# Mutations in a nanobody designed against a Sphingomonas PqqD family protein

Target, a PqqD family protein from Sphingomonas: MAEAEPLDAVALAVWGAALADSTLVTQSSGVIGAEVDGETVLIGVDTGRYYGFDPVGSAIWLAIATPIRVDALCAKMIAHFAGDARAITLETRTFVARLLSRGLARTAD

Starting nanobody, numbered sequentially: QVQLQESGGGLVQPGGSLRLSCAASGLVSGIIAMSWYRQAPGKERELVATTRYETDTEQYADSVKGRFTISRDNAKNTVSLQMNSLKPEDTAVYYCNLLRREGGMTEEYWGQGTQVTVSS

Structure prediction before any mutation:
Amino acid sequence: MAEAEPLDAVALAVWGAALADSTLVTQSSGVIGAEVDGETVLIGVDTGRYYGFDPVGSAIWLAIATPIRVDALCAKMIAHFAGDARAITLETRTFVARLLSRGLARTAD
Amino acid sequence: QVQLQESGGGLVQPGGSLRLSCAASGLVSGIIAMSWYRQAPGKERELVATTRYETDTEQYADSVKGRFTISRDNAKNTVSLQMNSLKPEDTAVYYCNLLRREGGMTEEYWGQGTQVTVSS
Repeated sequence: MAEAEPLDAVALAVWGAALADSTLVTQSSGVIGAEVDGETVLIGVDTGRYYGFDPVGSAIWLAIATPIRVDALCAKMIAHFAGDARAITLETRTFVARLLSRGLARTAD
Repeated sequence: QVQLQESGGGLVQPGGSLRLSCAASGLVSGIIAMSWYRQAPGKERELVATTRYETDTEQYADSVKGRFTISRDNAKNTVSLQMNSLKPEDTAVYYCNLLRREGGMTEEYWGQGTQVTVSS
């Protein structure tokens, strides 16, 4: 069967911004991963698809290894990257939405 | 995500030509490269040709240089492989490959493949 069309970048930013602070997010069980030079490489078990994350995406990925609230995740990223808090929050939430749209992460409400 | 559909495979005599096509659909922004790979029975999949979008450059395996030409139509997100002077050793399933990056995530996609058979 064909997979559903993923959301474009604008839609992912909107979706990420709309995630509730209390939503728990965690890694899906259907991935195999490794870290190489601060970047993450994954293969989705069901699809066989390769994914690579830059250092920011890798930090988010590692932080959701166990369920974490969206607000707590954003706080971790703000502490980790020491930059503009609003920009880091937007980037983190957008990347979470991107992970959810690919089935690499799931919510656990 | 992205779906890739190959076409143009078939049976051809040695010395003949075929043109393969691969159409990308779905989320096709952020393409870094499109490539053709091939896999003969009992062998590992090997790179045949790549077109890189950012540099607008092409690379070829030594075994196909001068015989195969990769080209693309950016408006249709389609890549083609013109295969001339085909030899029996070119017999393989040919796979389209697409590499894209957006939002800090790099993704690789494969087509289902199209058979090319070069036989007298």

All structures and binding outcomes are predictions from modeled complexes, not measurements.

## Round 1

L27E replaces a CDR1 leucine lying against target Pro6 and Asp8. E108D shortens a CDR3 glutamate whose backbone pairs with target Tyr50. The model suggests that these mutations tighten binding relative to the starting sequence, and the variant becomes the parent sequence.

Binder Glu27 leaves target Pro6 but forms a salt bridge with target Arg102. Binder Asp108 keeps the backbone pairing and adds hydrogen bonds to target Arg49 and Tyr50, while binder Glu107 gains a salt bridge to that Arg49. Either mutation could account for the improvement.

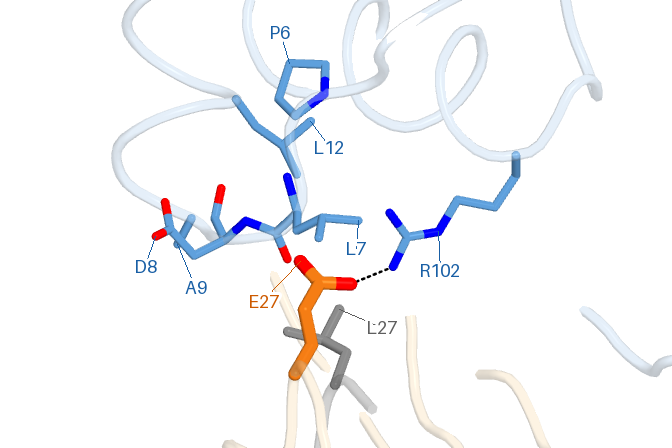
L27E near target Pro6, Asp8 and Arg102, with the old side chain gray, the new one orange and target residues blue. Throughout, dashed lines are the polar contacts of just the one model drawn; the description keeps to bonds found in a majority of the models.

## Round 2

E107I removes a CDR3 carboxylate that bridges target Arg49 and Arg102 while its side chain rests on target Tyr51. Predicted binding trails far behind the parent's.

No reliable complex emerges. Isoleucine cannot pair with either arginine, which probably costs the loop an anchor.

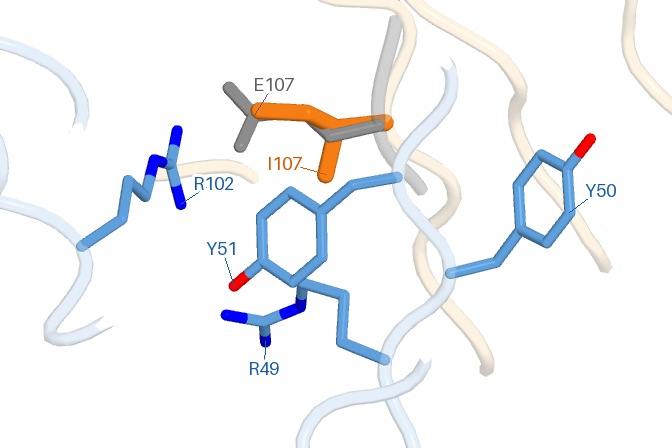
E107I with target Arg49, Tyr51 and Arg102.

## Round 3

R100Y, G104K, M105Y and D108L all alter CDR3. Binder Arg100 sits near the like-charged target Arg102, and binder Gly104 pairs with the backbone of target Asp54. Binder Met105 contacts target Phe53, Phe95, Arg98 and Leu99, and binder Asp108 bonds to target Arg49 and Tyr50. The prediction marks the combination as a heavy loss for binding.

Its placement is uncertain. Tyrosine may fit poorly where flexible methionine lay, but no mutation can be singled out.

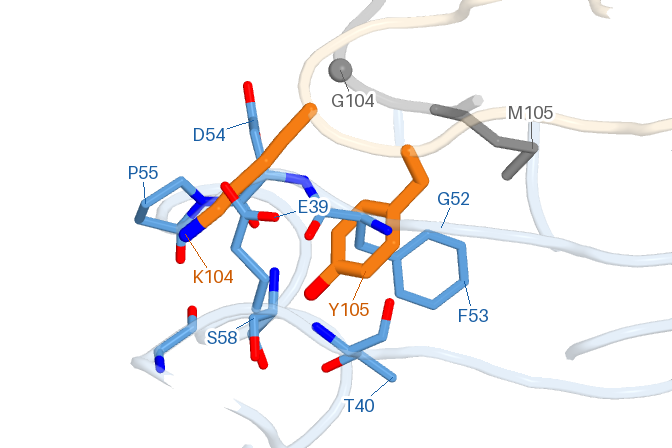
M105Y and G104K, with the variant laid onto the parent's pose, near target Gly52, Phe53 and Asp54.

## Round 4

G103K changes a glycine that grazes target Phe95 and Arg98, and Y109D replaces a tyrosine that lies against and hydrogen-bonds to target Arg49. The result is likely a poorer binder than the parent.

Binder Asp109 forms a salt bridge with target Arg49, while binder Lys103 meets target Arg98. Lost aromatic packing or the adjacent positive charges could outweigh the new bridge.

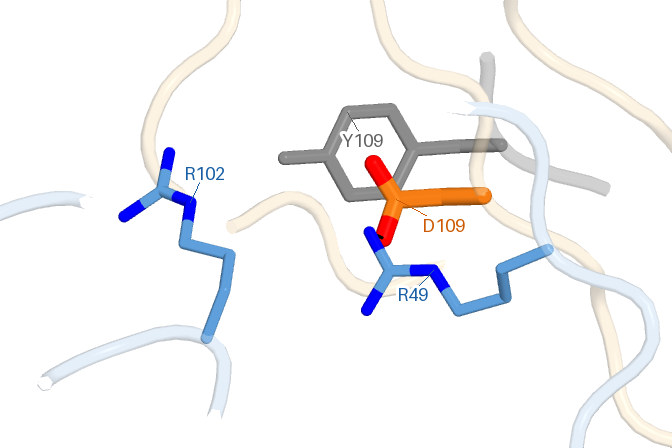
Y109D with target Arg49 and Arg102.

## Round 5

E27R reverses the charge paired with target Arg102, and G103L enlarges the glycine near target Arg98. M105I and D108Y replace the residues contacting target Phe53 and Phe95 and target Arg49 and Tyr50, respectively. The variant is expected to fall far short of the parent in binding.

The model finds no dependable arrangement. Removing acids from an arginine-rich site is a plausible cause, as is branching at binder position 105.

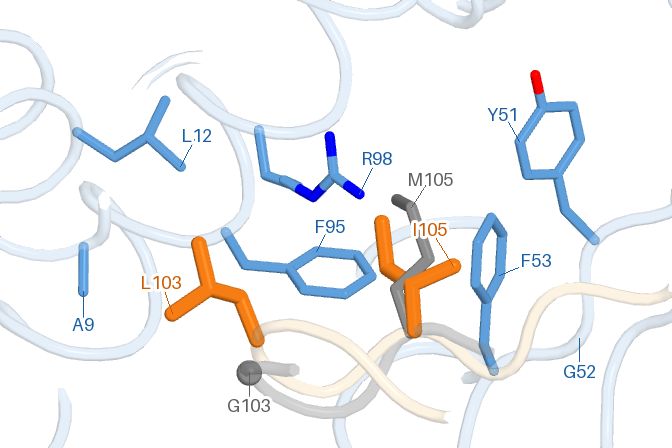
M105I and G103L near target Phe53, Phe95 and Arg98.

## Round 6

G104H adds a side chain where the binder has only a backbone hydrogen bond with target Asp54. With it in place, the target is predicted to be engaged better than by the parent, and the mutation is carried forward.

Binder His104 keeps that bond, adds another to target Asp54, and nestles against target Val56 and Phe95. Imidazole offers both a flat ring and polar nitrogens, which appears to suit this mixed acidic and hydrophobic patch.

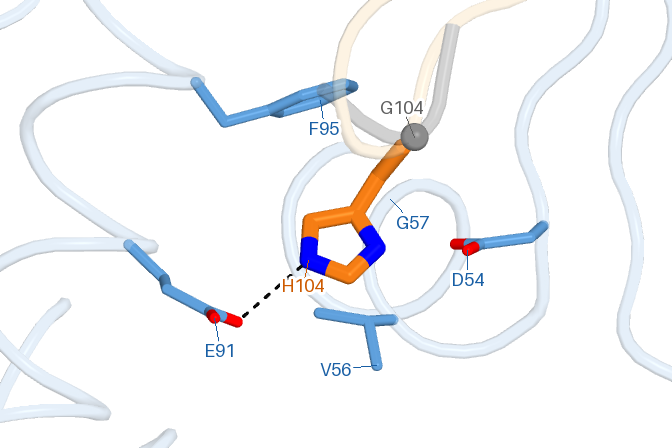
G104H with target Asp54, Val56, Glu91 and Phe95.

## Round 7

E102A trims a binder glutamate resting on target Arg98, and D108F replaces the aspartate bonded to target Arg49 and Tyr50. The modeled complex suggests much looser binding than the parent's.

Binder Ala102 still touches target Arg98. Binder Phe108 retains backbone pairing with target Tyr50 but loses the other hydrogen bonds, and binder Glu107 parts from target Arg49. Weakened polar anchoring may be responsible, although neither mutation is tested alone.

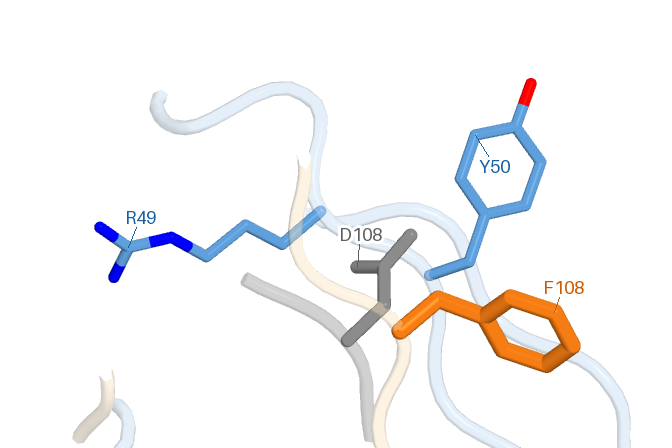
D108F with target Arg49 and Tyr50.

## Round 8

L99G and E102S shrink binder residues touching target Tyr50 and Arg98, respectively. M105Y alters the contact with target Phe53 and Phe95, and E107L removes the acid between target Arg49 and Arg102. Computed binding lags well behind that of the parent.

The binder cannot be placed with confidence. Losing its Glu107 may suffice, as in round 2, so little is learned about the other mutations.

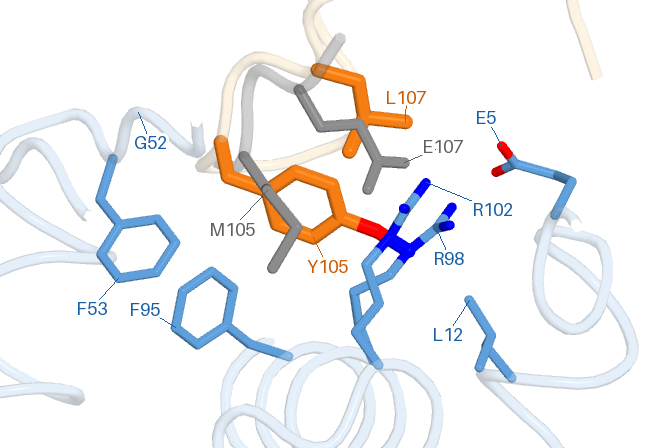
M105Y and E107L near target Phe53, Phe95, Arg98 and Arg102.

## Round 9

E107D shortens the glutamate that spans target Arg49 and Arg102 and lies on target Tyr51. The model rates it a major setback for binding relative to the parent.

Binder Asp107 still pairs with both arginines but no longer packs against target Tyr51. Binder Glu27 also loses target Arg102, and binder Leu99 and Thr106 leave target Tyr50. Charge alone seems insufficient: glutamate's extra methylene probably supplies the reach for packing and ion pairing together.

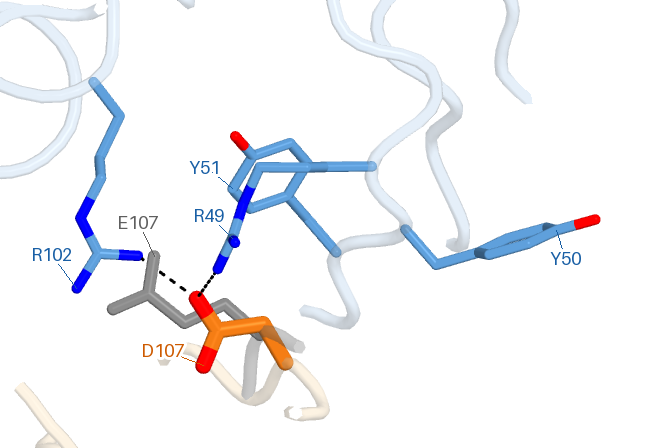
E107D with target Arg49, Tyr51 and Arg102.

## Round 10

E27G and E107K remove acids paired with target Arg102, the latter also with target Arg49. L99D and Y109F alter binder residues lying against target Tyr50 and Arg49, respectively. This is likely a far poorer binder than the parent.

No trustworthy pose results. A lysine between the target arginines should be repelled, though the other mutations may contribute.

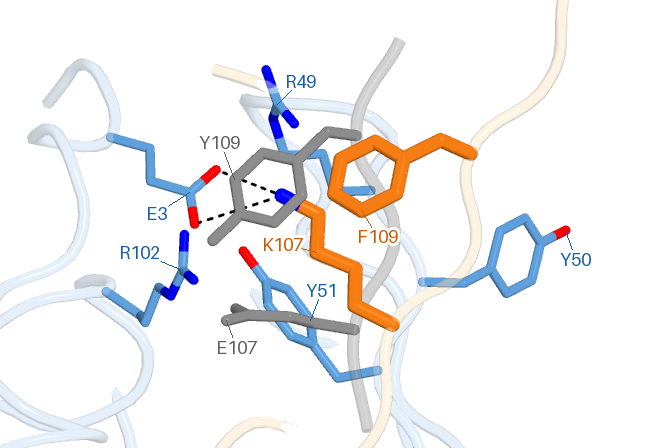
E107K and Y109F near target Arg49, Tyr51 and Arg102.

## Round 11

R100F removes a binder positive charge close to target Arg98 and Arg102. The variant is expected to fall short of the parent in binding.

Binder Phe100 makes no lasting target contact, and the salt bridge from binder Glu27 to target Arg102 disappears. Relieving an apparent repulsion is not enough, perhaps because the binder's arginine helps organize its loops.

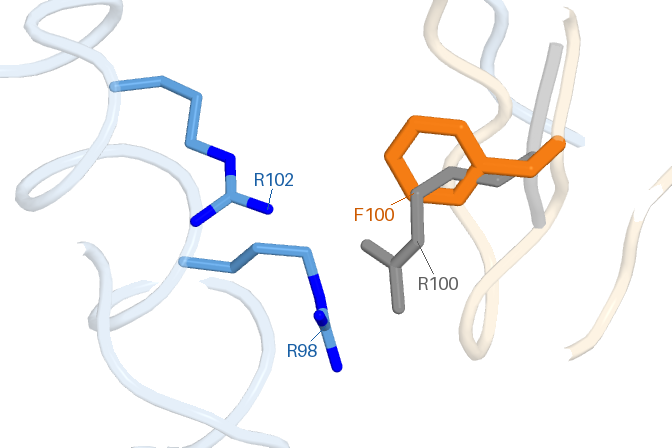
R100F with target Arg98 and Arg102.

## Round 12

V28T in CDR1, E54D in CDR2 and G103E in CDR3 change residues without persistent target contacts, while Y109M replaces the ring against target Arg49. The variant is predicted to engage the target better than the parent does, and all four mutations are kept.

Binder Thr28 and Asp54 remain outside the interface. Binder Glu103 makes a backbone-mediated hydrogen bond with target Arg98, despite approaching the like-charged target Glu91. Binder Met109 still lies along target Arg49, which now also hydrogen-bonds to binder Gln1. These contacts may explain the gain, but individual contributions are unresolved.

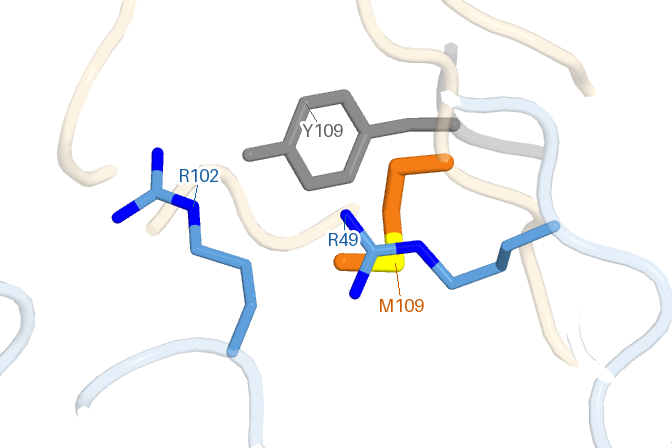
Y109M with target Arg49 and Arg102.

## Round 13

D108P replaces the aspartate whose backbone pairs with target Tyr50, and M109L changes the side chain against target Arg49. Modeling suggests that binding loosens sharply relative to the parent.

The complex is poorly defined. Proline lacks an amide hydrogen and probably disrupts the strand pairing, although leucine may also be unfavorable.

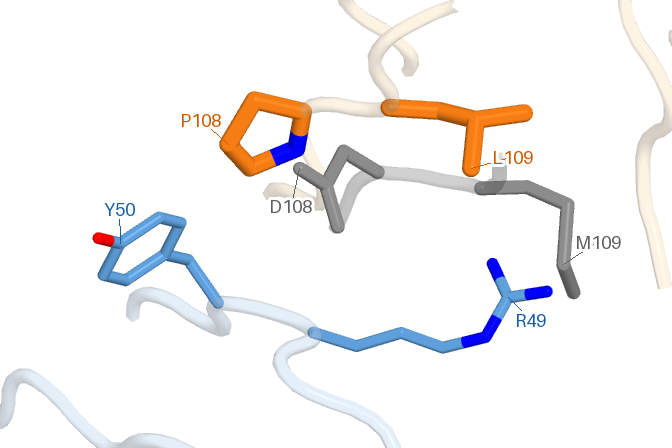
D108P and M109L with target Arg49 and Tyr50.

## Round 14

G30D alters a CDR1 residue away from the target, and H104R replaces the histidine that now bonds to target Asp54 and Glu91. E107S and M109Y change neighbors of target Arg49, the former also of target Arg102. Predicted binding is far weaker than the parent's.

No convincing pose is found. Earlier parents accommodate tyrosine at binder position 109, making the loss of binder Glu107 or His104 the likelier cause.

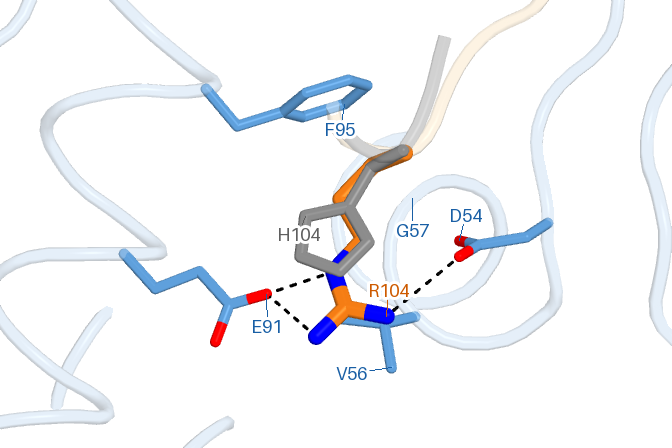
H104R with target Asp54, Val56, Glu91 and Phe95.

## Round 15

M109I replaces the methionine lying along target Arg49. The prediction counts it as a substantial loss for binding against the parent.

Binder Ile109 only brushes that arginine, and binder Glu107 and Asp108 lose their bonds to it. A short, beta-branched side chain apparently fails to support the arginine as methionine or tyrosine does.

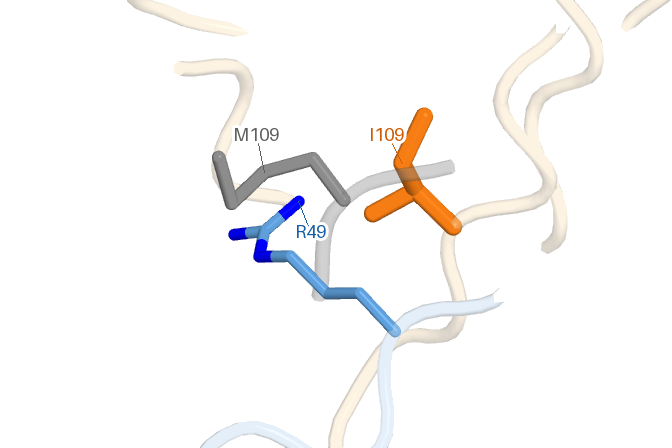
M109I with target Arg49.

## Round 16

E107L substitutes a hydrocarbon side chain for the glutamate contacting target Arg49, Tyr51 and Arg102. The variant is likely a much poorer binder than the parent.

Binder Leu107 packs against target Tyr51 and Arg102 but forms no salt bridges. Together with round 9, this suggests that neither packing nor charge suffices alone.

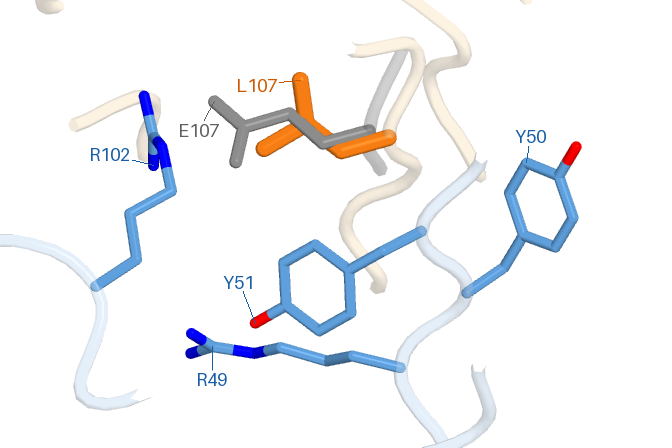
E107L with target Arg49, Tyr51 and Arg102.

## Round 17

G26T changes a CDR1 glycine skimming target Pro6, and H104I replaces the histidine contacting target Asp54, Val56, Glu91 and Phe95. Binding is expected to fall far below the parent's.

Binder Thr26 has no stable target contact. Binder Ile104 preserves backbone pairing and packing but loses the side-chain hydrogen bonds to target Asp54 and Glu91, and binder Glu27 separates from target Arg102. Lost polar bonds, a disturbed CDR1 or both could be responsible.

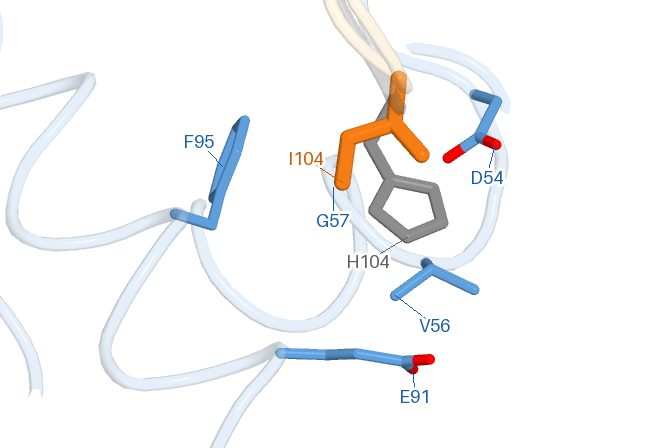
H104I with target Asp54, Val56, Glu91 and Phe95.

## Final design and interface preferences

The best design comes from round 12 and carries L27E, V28T, E54D, G103E, G104H, E108D and Y109M. Its interface is confidently modeled, and it is predicted to bind far better than the starting nanobody.

Final sequence: QVQLQESGGGLVQPGGSLRLSCAASGETSGIIAMSWYRQAPGKERELVATTRYDTDTEQYADSVKGRFTISRDNAKNTVSLQMNSLKPEDTAVYYCNLLRREEHMTEDMWGQGTQVTVSS

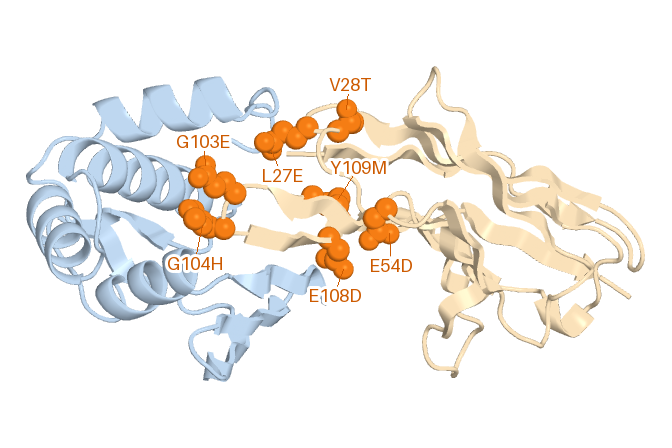
The final complex, with the target pale blue, the binder pale orange and side chains differing from the start as orange spheres.

The predictions favor an extended CDR3 whose positions 104, 106 and 108 pair with the backbone of target Asp54, Gly52 and Tyr50. The clearest side-chain preference is glutamate at binder 107, reaching target Arg49 and Arg102 while packing on target Tyr51. Histidine at binder 104 suits the patch around target Asp54, Glu91 and Phe95, and methionine or tyrosine at binder 109 suits target Arg49. Binder Glu27, Asp108 and Met105, the last against target Phe53 and Phe95, also appear favorable, although they are only ever varied in combination.

The predictions disfavor shortening or neutralizing binder Glu107, placing isoleucine at binder 109 and exchanging binder Arg100 for phenylalanine. With less certainty, they argue against proline or bulky hydrophobic residues at binder 108 and new positive charges facing the target's arginines.